# Editing a Minibinder Against 6-Pyruvoyl Tetrahydrobiopterin Synthase, One Mutant at a Time

Our target was isoform 2 of 6-pyruvoyl tetrahydrobiopterin synthase from Percomorphaceae, a group of ray-finned fishes.

Target sequence: MAESSGNPPAERIGYITRVQSFSACHRLHSLRLSDEENKEVYGKCNNPYGHGHNYKVEVTVRGKIDPVTGMVMNLTDLKKCIEIRTFHQTFLLSLTSTTENLAVYIWDNMAKALPASLPYEIRIHETDKNIVVYRGE

Starting binder, 80 residues: GNYRIGFEVTPDSVTVFIEDEDGDRLIIRLELPDDVDVMVVRDDDLSILVEVERSDDEITVRVRLKDGDEIYEKEVVYRR

Here is the predicted structure of the unmutated complex.
């Protein structure tokens, strides 16, 4: 049984971030609102011709560096998790999704696919000025 | 392939930025509690070894990328 007398655990922590970019053209529109209500709520984002973004998504895992292998995780697994779940432009266009909701969507898919301790942060750049950070809260 | 490698070193961490010619990007960060740390990252046929070595007033960061048969190495030294 491990003693609790103040000995700190020896651990080395690594962070791996995979960065993916994609372009999307989307319209925020609710079928539960009138056309006038949609324009008031969503403004420019309710444009009938859509609104284009070049999203940059940063997905970060955090974990112990295995003292034998030197690894936090196999990065191929992270790549597959992101590509399968987050590159779904029909999903973005078919929902009243904000950048915040996209971050939560990516997080939830990652949390289902990876050991619970590894997901750390989703950071999405919608524009140079508009950045959303989500840490699974 | 050809790789661009960048470094950011603080007293508490080392960050390595890696970008290939296709624009794929990896960011690797280590918290530095000890004098020597090693981190290995594997991505298909790519292996990345990051070594951090501290001496009296220097931090040395070495990166070795192996991409199939190709090896690319870069090292930086930071002084306190």

Every structure here was computed, not measured, and every effect I report rests on how a structure prediction model scored the interface.

## Arg29 to Lys

Let's begin on the binder's third strand. Arg29 paired backbone to backbone with the target's Tyr15, and its side chain lay against that same tyrosine. The replacement was lysine, which is also long and positively charged. What would you guess?

The calculation called it neutral, so the starting design remained the incumbent. Lys29 kept both the backbone pairing and the contact with Tyr15. Presumably one long, positively charged side chain could stand in for the other here.

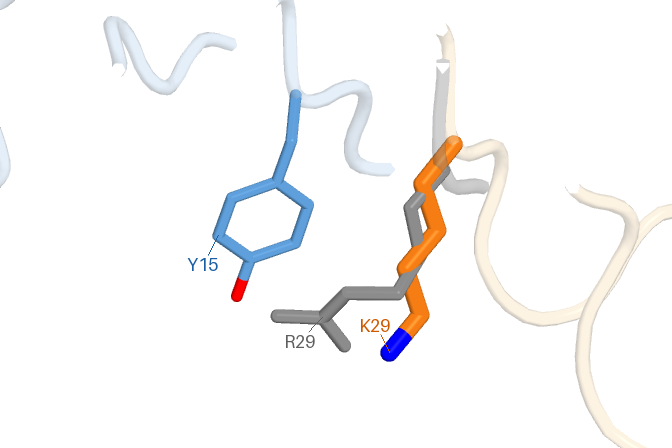
Close-up of Arg29 to Lys, with the old side chain in gray, the new one in orange and the target's Tyr15 in blue. Throughout, dashed lines are the polar contacts of just the one model drawn; the text counts only contacts that most of the models share.

## Glu53 to Arg

Next we moved to the fifth strand, where Glu53 had no lasting contact with the target. Arginine reversed its charge.

Binding was predicted to stay about the same, and the incumbent stood. Arg53 did not reach the target either. Elsewhere, the binder's Met39 lost its contact with the target's Gly14, and Val40 lost its packing on Gly70. The likely reason for so small an effect is distance: a charge that meets nothing has little to act on.

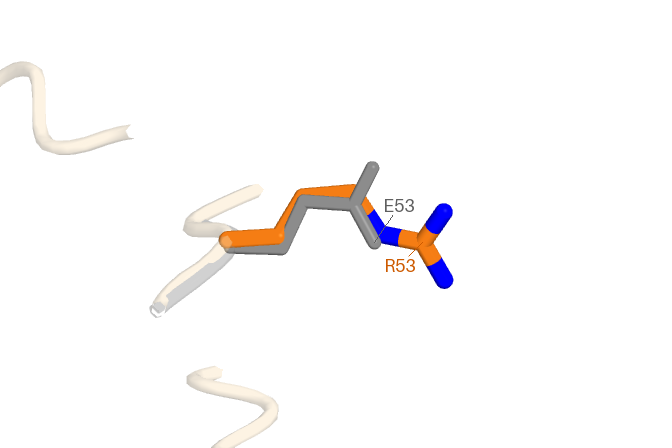
Close-up of Glu53 to Arg, with the old binder laid onto the new pose and no target residue close enough to be drawn.

## Val38 to Ile

On the fourth strand, Val38 made only slight contact with the target's Ile65 and Gly70. Isoleucine added a little greasy bulk.

This mutant, too, was computed to be no better and no worse, and it was not carried forward. The backbone of residue 38 now hydrogen-bonded to the target's Arg12, while the slight contacts with Ile65 and Gly70 were gone. Perhaps the two side chains were simply too alike to matter at the edge of the contact.

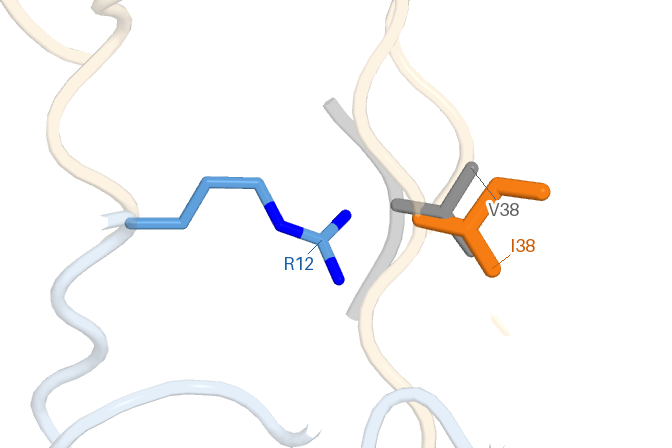
Close-up of Val38 to Ile, with the target's Arg12 drawn.

## Leu26 to Ile, with Glu31 to Asp

Here two replacements arrived together, both on strand three. Leu26 packed on the target's Arg18 and Leu75. Glu31 paired backbone to backbone with Ile13, packed on Ile13 and Tyr15, and hydrogen-bonded to Tyr15.

The pair was predicted to leave binding unchanged, so the incumbent held. That is curious, because both residues loosened their grip. Ile26 had only light contact with Ile16, Thr17 and Arg18, and Asp31 only light contact with Ile13 and Tyr15. In return, the binder's Arg29 gained a hydrogen bond to Tyr15, which may have offset part of the loss.

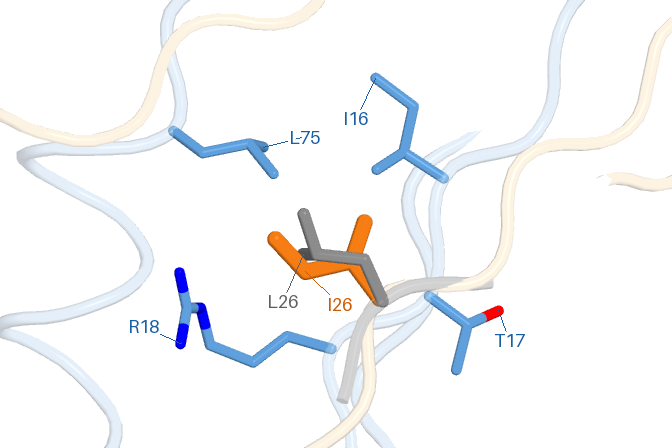
Close-up of Leu26 to Ile, with the target's Ile16, Thr17, Arg18 and Leu75 drawn.

## Arg29 to Ile, with Val40 to Asn

We returned to Arg29, still paired with and packed on Tyr15, and this time isoleucine replaced it. The second replacement was on strand four: Val40, which paired with the target's Gly70 through the backbone and packed on Gly70 and Met71, became asparagine.

The double mutant was predicted to bind far more weakly, and the incumbent stayed. The model gave no trustworthy placement on the target, so there were no new contacts to read. Putting a polar asparagine where valine had met Met71 is a plausible cause, but this mutant alone cannot separate the two changes.

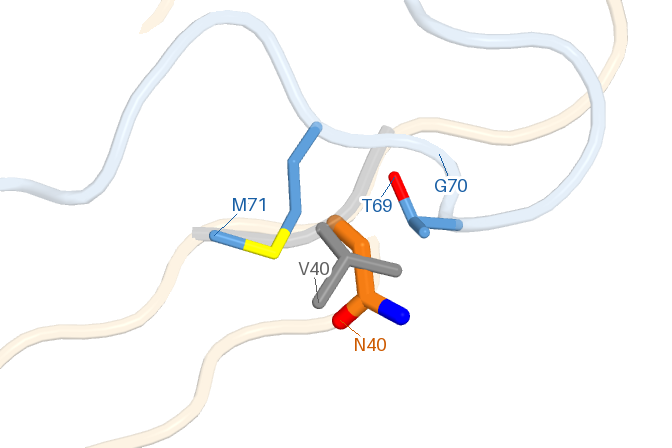
Close-up of Val40 to Asn, laid onto the earlier design's pose, with the target's Thr69, Gly70 and Met71 drawn.

## Met39 to Ile, with Arg42 to Leu

Met39, on strand four, touched four target residues: Gly14, Ile16, Ile65 and Val72. Arg42, further along the same strand, packed on Met71 and paired with Leu75 through the backbone. Isoleucine and leucine took their places, so both new side chains were nonpolar.

The calculation strongly disfavored the pair, and nothing was carried forward. Again the model could not settle on a binding pose. Isoleucine is shorter than methionine and may not have filled the same space, though the leucine could equally have been to blame.

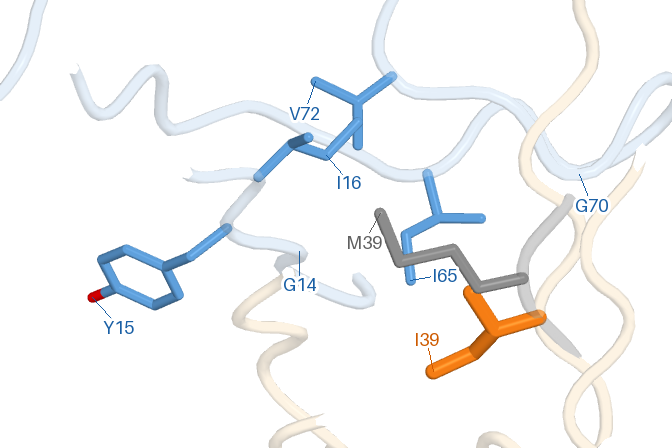
Close-up of Met39 to Ile, laid onto the earlier design's pose, with the target's Gly14, Tyr15, Ile16, Ile65, Gly70 and Val72 drawn.

## Arg25 to Thr, with Met39 to Asn

Arg25 sat on strand three, paired with the target's Val19 through the backbone and packed against it, with its positive charge close to that of Lys56. Threonine replaced it. Met39, still among Gly14, Ile16, Ile65 and Val72, became asparagine.

This mutant was predicted to impair binding severely, so the incumbent was kept. No dependable pose came back. A polar asparagine among mostly nonpolar neighbors is a reasonable suspect, but the threonine was there too.

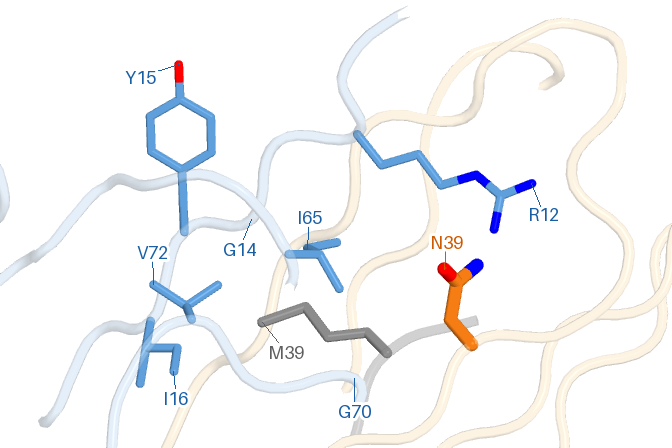
Close-up of Met39 to Asn, with the target's Arg12, Gly14, Tyr15, Ile16, Ile65, Gly70 and Val72 drawn.

## Arg42 to Gln

Now Arg42 by itself. It packed on the target's Met71 and paired with Leu75 through the backbone. Glutamine is shorter and uncharged, but still polar.

This one was predicted to bind more tightly, and it became the new incumbent. Gln42 kept the backbone pairing with Leu75 but lost the packing on Met71, so the contacts alone do not explain the gain. One possibility is that an uncharged side chain was easier to accommodate beside the nonpolar Met71.

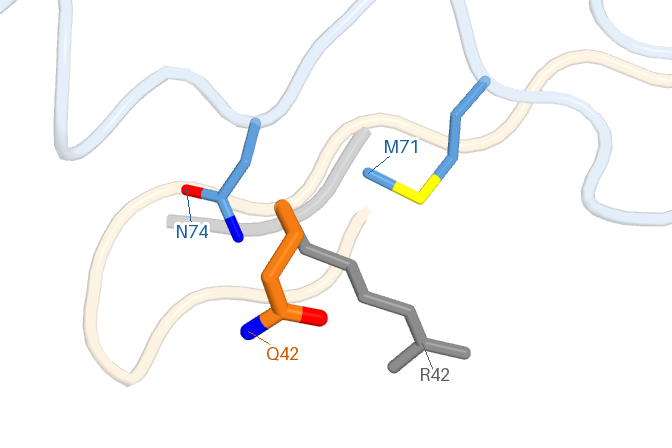
Close-up of Arg42 to Gln, with the target's Met71 and Asn74 drawn.

## Arg29 to Glu, with Asp34 to Arg

From here, every mutant carried Gln42. Arg29, with its backbone pairing and side-chain packing at Tyr15, became glutamate. In a nearby loop, Asp34, which had no lasting contact with the target, became arginine. Both charges were reversed.

The pair was computed to be unfavorable, and the incumbent stayed. Glu29 kept its backbone pairing but no longer packed on Tyr15. Arg34 reached the target's Pro9 and Arg12, which put two positive charges close together. Two other links vanished: Glu31's hydrogen bond to Tyr15 and Asp44's salt bridge with Lys79. Repulsion between Arg34 and Arg12 may have contributed, but the replacements were not tested apart.

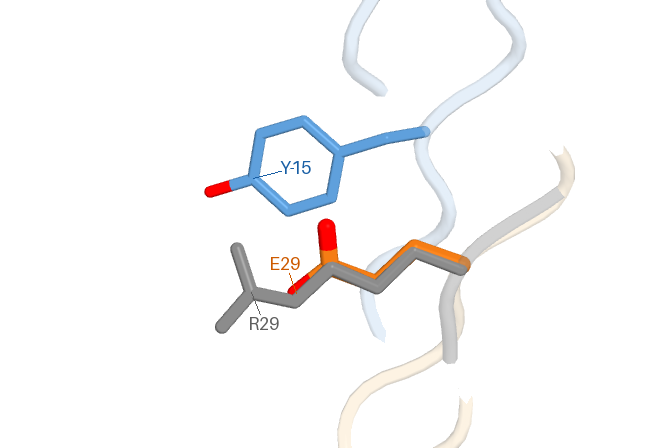
Close-up of Arg29 to Glu, with the target's Tyr15 drawn.

## Arg25 to Met, with Glu31 to Phe

Arg25 still paired with and packed on Val19, near Lys56. Glu31 still held Ile13 through the backbone and Tyr15 through a hydrogen bond, and packed on both. Methionine and phenylalanine replaced them.

This mutant was predicted to weaken binding, and was set aside. Met25 kept both contacts with Val19. Phe31 packed on Tyr15 but lost the rest. Around them, Asp24 gained a contact with the target's Gln20, while Arg29 lost its packing on Tyr15 and Leu30 its packing on Ile65. The losses at residue 31 are tempting to blame, yet aspartate had given up much the same there at no predicted cost. The cause stays open.

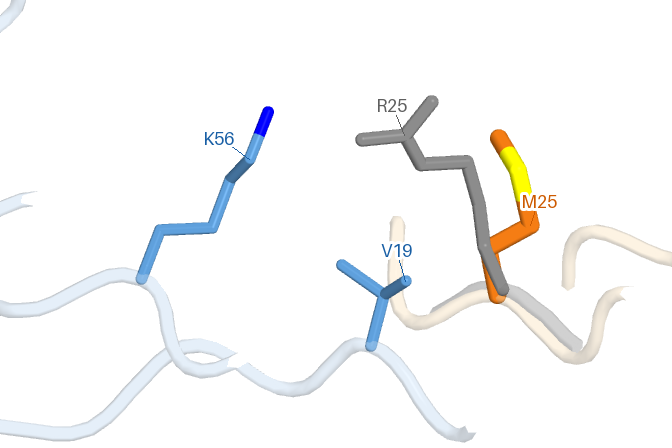
Close-up of Arg25 to Met, with the target's Val19 and Lys56 drawn.

## Asp24 to Ala, with Asp37 to Glu

Asp24, on strand three, made slight contact with Val19. Asp37, on strand four, formed a salt bridge with the target's Arg12. Alanine removed the first charge; glutamate kept the second on a longer side chain.

The calculation strongly disfavored the pair, and the incumbent stood. There was no reliable pose to inspect. Glutamate could in principle still attract Arg12, so perhaps its extra length did not suit the site, or perhaps the loss of Asp24 mattered. This mutant cannot say which.

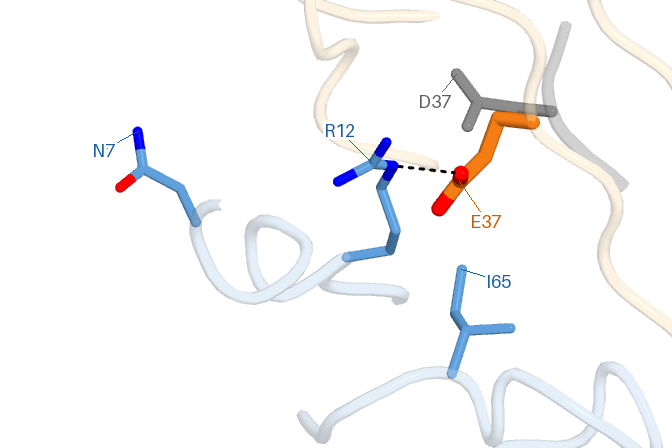
Close-up of Asp37 to Glu, with the target's Asn7, Arg12 and Ile65 drawn.

## Arg25 to Tyr, with Val40 to Asn

Arg25, beside Val19 and Lys56, became tyrosine. Val40, paired with Gly70 and packed on Gly70 and Met71, became asparagine once more.

Predicted binding was far weaker, and the incumbent was unchanged. The model again found no pose it could support. Asparagine at 40 had now appeared in two strongly disfavored mutants, which fits a poor match between a polar side chain and Met71. Each time, however, it had company.

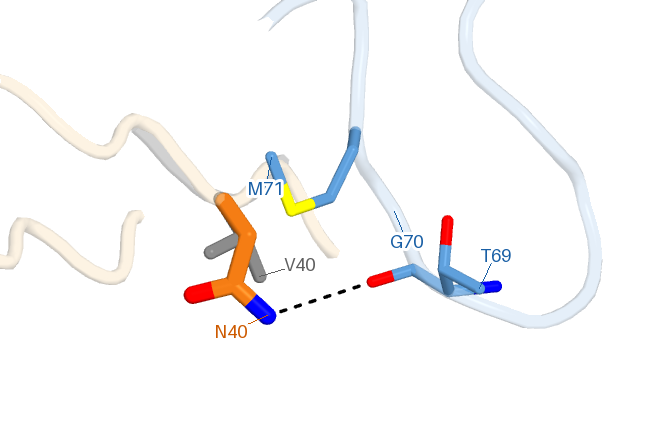
Close-up of Val40 to Asn, with the target's Thr69, Gly70 and Met71 drawn.

## Arg29 to Leu

Arg29 came up again, alone. It still paired with Tyr15 and packed on it. Leucine kept some bulk but dropped the charge.

Binding was predicted to hold level, so the incumbent stayed. Leu29 kept both contacts with Tyr15. The surroundings shifted: Asp24 now touched Gln20, Leu26 touched Ile16, and Val38 paired with Met71 through the backbone. Meanwhile Ile27 lost its packing on Thr17, Leu30 its packing on Ile65, and Glu31 its hydrogen bond to Tyr15. It seems a positive charge was not essential at 29.

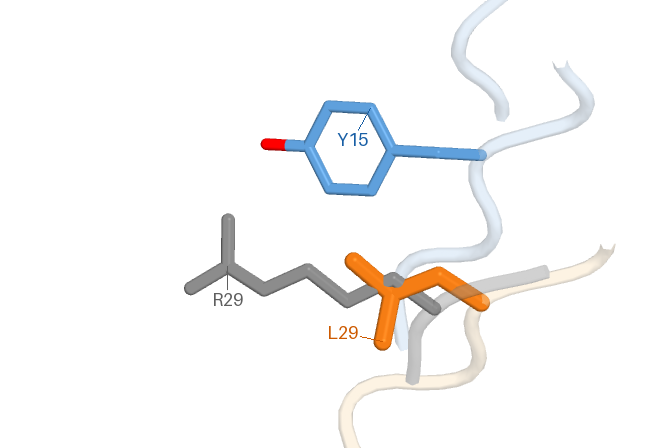
Close-up of Arg29 to Leu, with the target's Tyr15 drawn.

## Arg25 to Gln, with Asp45 to Glu

Arg25, still close to Lys56, became glutamine: polar, but uncharged. Asp45, in a loop with no lasting target contact, became glutamate.

The pair was predicted to strengthen binding, and became the new incumbent. Gln25 kept its backbone pairing and its packing on Val19, while Glu45 still touched nothing. Pro33 gained a contact with Ala10, Gln42 with Met71, and Asp43 with Thr76. On the other side of the ledger, Leu26 lost its packing on Arg18, Asp43 its salt bridge with Arg18, and Asp44 its backbone hydrogen bond to Thr76. Relief of the repulsion between Arg25 and Lys56 is a plausible reason, although Glu45 was never tested separately.

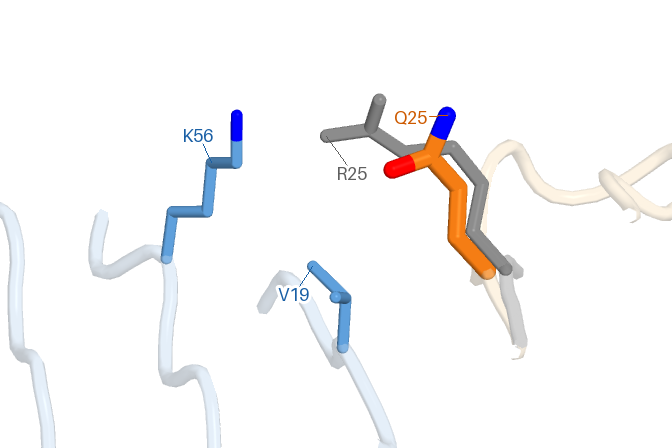
Close-up of Arg25 to Gln, with the target's Val19 and Lys56 drawn.

## Asp37 to Tyr, with Val40 to Leu

The incumbent now carried Gln25, Gln42 and Glu45. Asp37, in its salt bridge with Arg12, became tyrosine. Val40, paired with Gly70 and packed on Gly70 and Met71, became leucine, which is nonpolar but larger.

This mutant was predicted to bind far more weakly and was not kept. Tyr37 packed on Arg12 without the salt bridge. Leu40 kept its backbone pairing and its contact with Met71, but no longer packed on Gly70. Asp24's salt bridge with Arg85 and Gln42's contact with Met71 were lost too. Losing the charge pair at Arg12 probably hurt; how much the leucine added was unclear from this mutant.

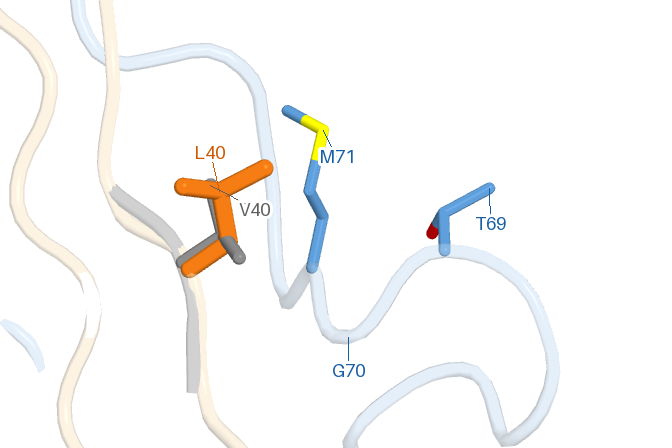
Close-up of Val40 to Leu, with the target's Thr69, Gly70 and Met71 drawn.

## Ile27 to Trp, with Asp43 to Tyr

Ile27, on strand three, paired with Thr17 through the backbone and packed on Thr17 and Val19. Asp43, in a loop, packed on Leu75 and Thr76 and formed a salt bridge with Lys79. Two large aromatic residues replaced them.

The calculation disfavored this mutant heavily, and the incumbent held. No credible pose emerged. Tryptophan may have been too bulky for isoleucine's place, and tyrosine could not replace the charge facing Lys79. Either might account for the result.

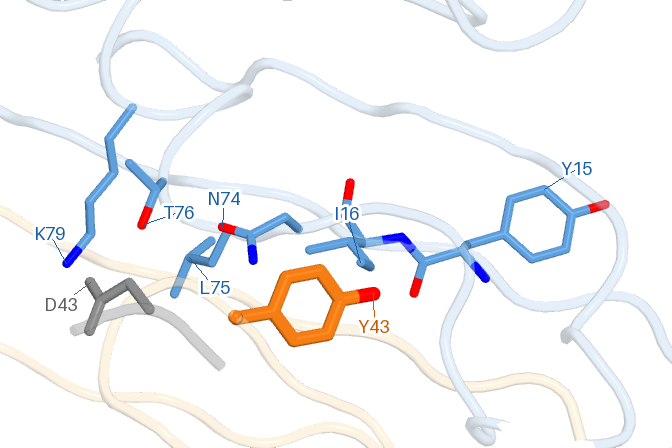
Close-up of Asp43 to Tyr, laid onto the earlier design's pose, with the target's Tyr15, Ile16, Asn74, Leu75, Thr76 and Lys79 drawn.

## Asp37 to Tyr

Finally, the tyrosine at 37 on its own, with Val40 left in place. Asp37 again began in its salt bridge with Arg12.

Alone, it was predicted to impair binding, though less drastically than in the pair with leucine. Tyr37 packed on Arg12, but the salt bridge was gone. Asp44 regained a backbone hydrogen bond to Thr76, while Ile27 lost its packing on Thr17 and Leu30 its packing on Ile65. The simplest reading is that Arg12 was better served by a negative charge than by an aromatic ring.

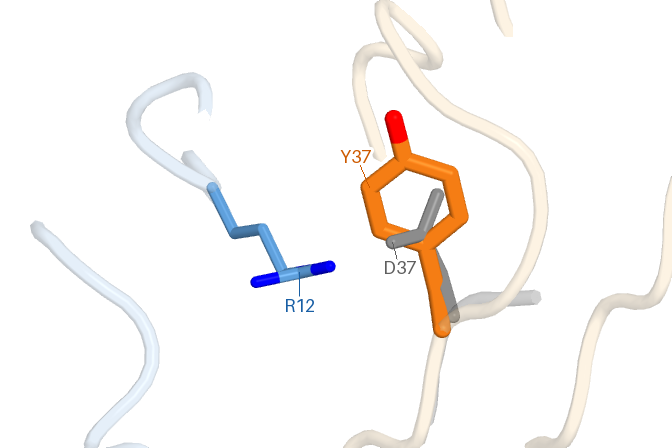
Close-up of Asp37 to Tyr, with the target's Arg12 drawn.

## The design that came out ahead

The best design was therefore the incumbent with Gln25, Gln42 and Glu45, predicted to bind far more tightly than the starting design.

Final binder: GNYRIGFEVTPDSVTVFIEDEDGDQLIIRLELPDDVDVMVVQDDELSILVEVERSDDEITVRVRLKDGDEIYEKEVVYRR

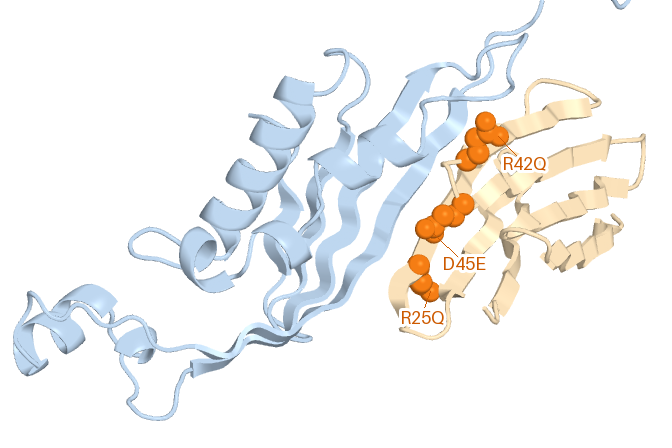
The whole final complex, with the target in pale blue, the binder in pale orange and the side chains that differ from the start as orange spheres.

## What this target wants from a binder

In the computed model, strands three and four carried the interface. Residues 25, 27, 29 and 31 paired with the target's backbone from Ile13 to Val19, and residues 40 and 42 paired with Gly70 and Leu75.

The predictions favor an uncharged polar side chain at 42, where glutamine was tested alone. They lean the same way at 25, near Lys56, although that glutamine came with a second change. At 37 they favor aspartate facing Arg12: tyrosine was worse by itself, and even glutamate appeared in a strongly disfavored pair.

At 39 and 40, the safest course is to keep methionine and valine against their largely nonpolar surroundings. Every mutant that changed either one was strongly disfavored, though always alongside another replacement. Leucine at 40 probably did harm, since tyrosine at 37 fared less badly without it. Ile27 and Asp43 also look worth keeping, on the thinner evidence of one double mutant.

Position 29 was more forgiving: lysine and leucine both held level, while glutamate and isoleucine appeared only in disfavored pairs. Isoleucine at 38 and arginine at 53 changed little.

So the predictions favor keeping the strand pairing, matching nonpolar with nonpolar, and placing negative charge near Arg12 and Lys79. They advise against adding positive charge beside Arg12 or Lys56. Whether any of these designs truly binds remains a question for experiment.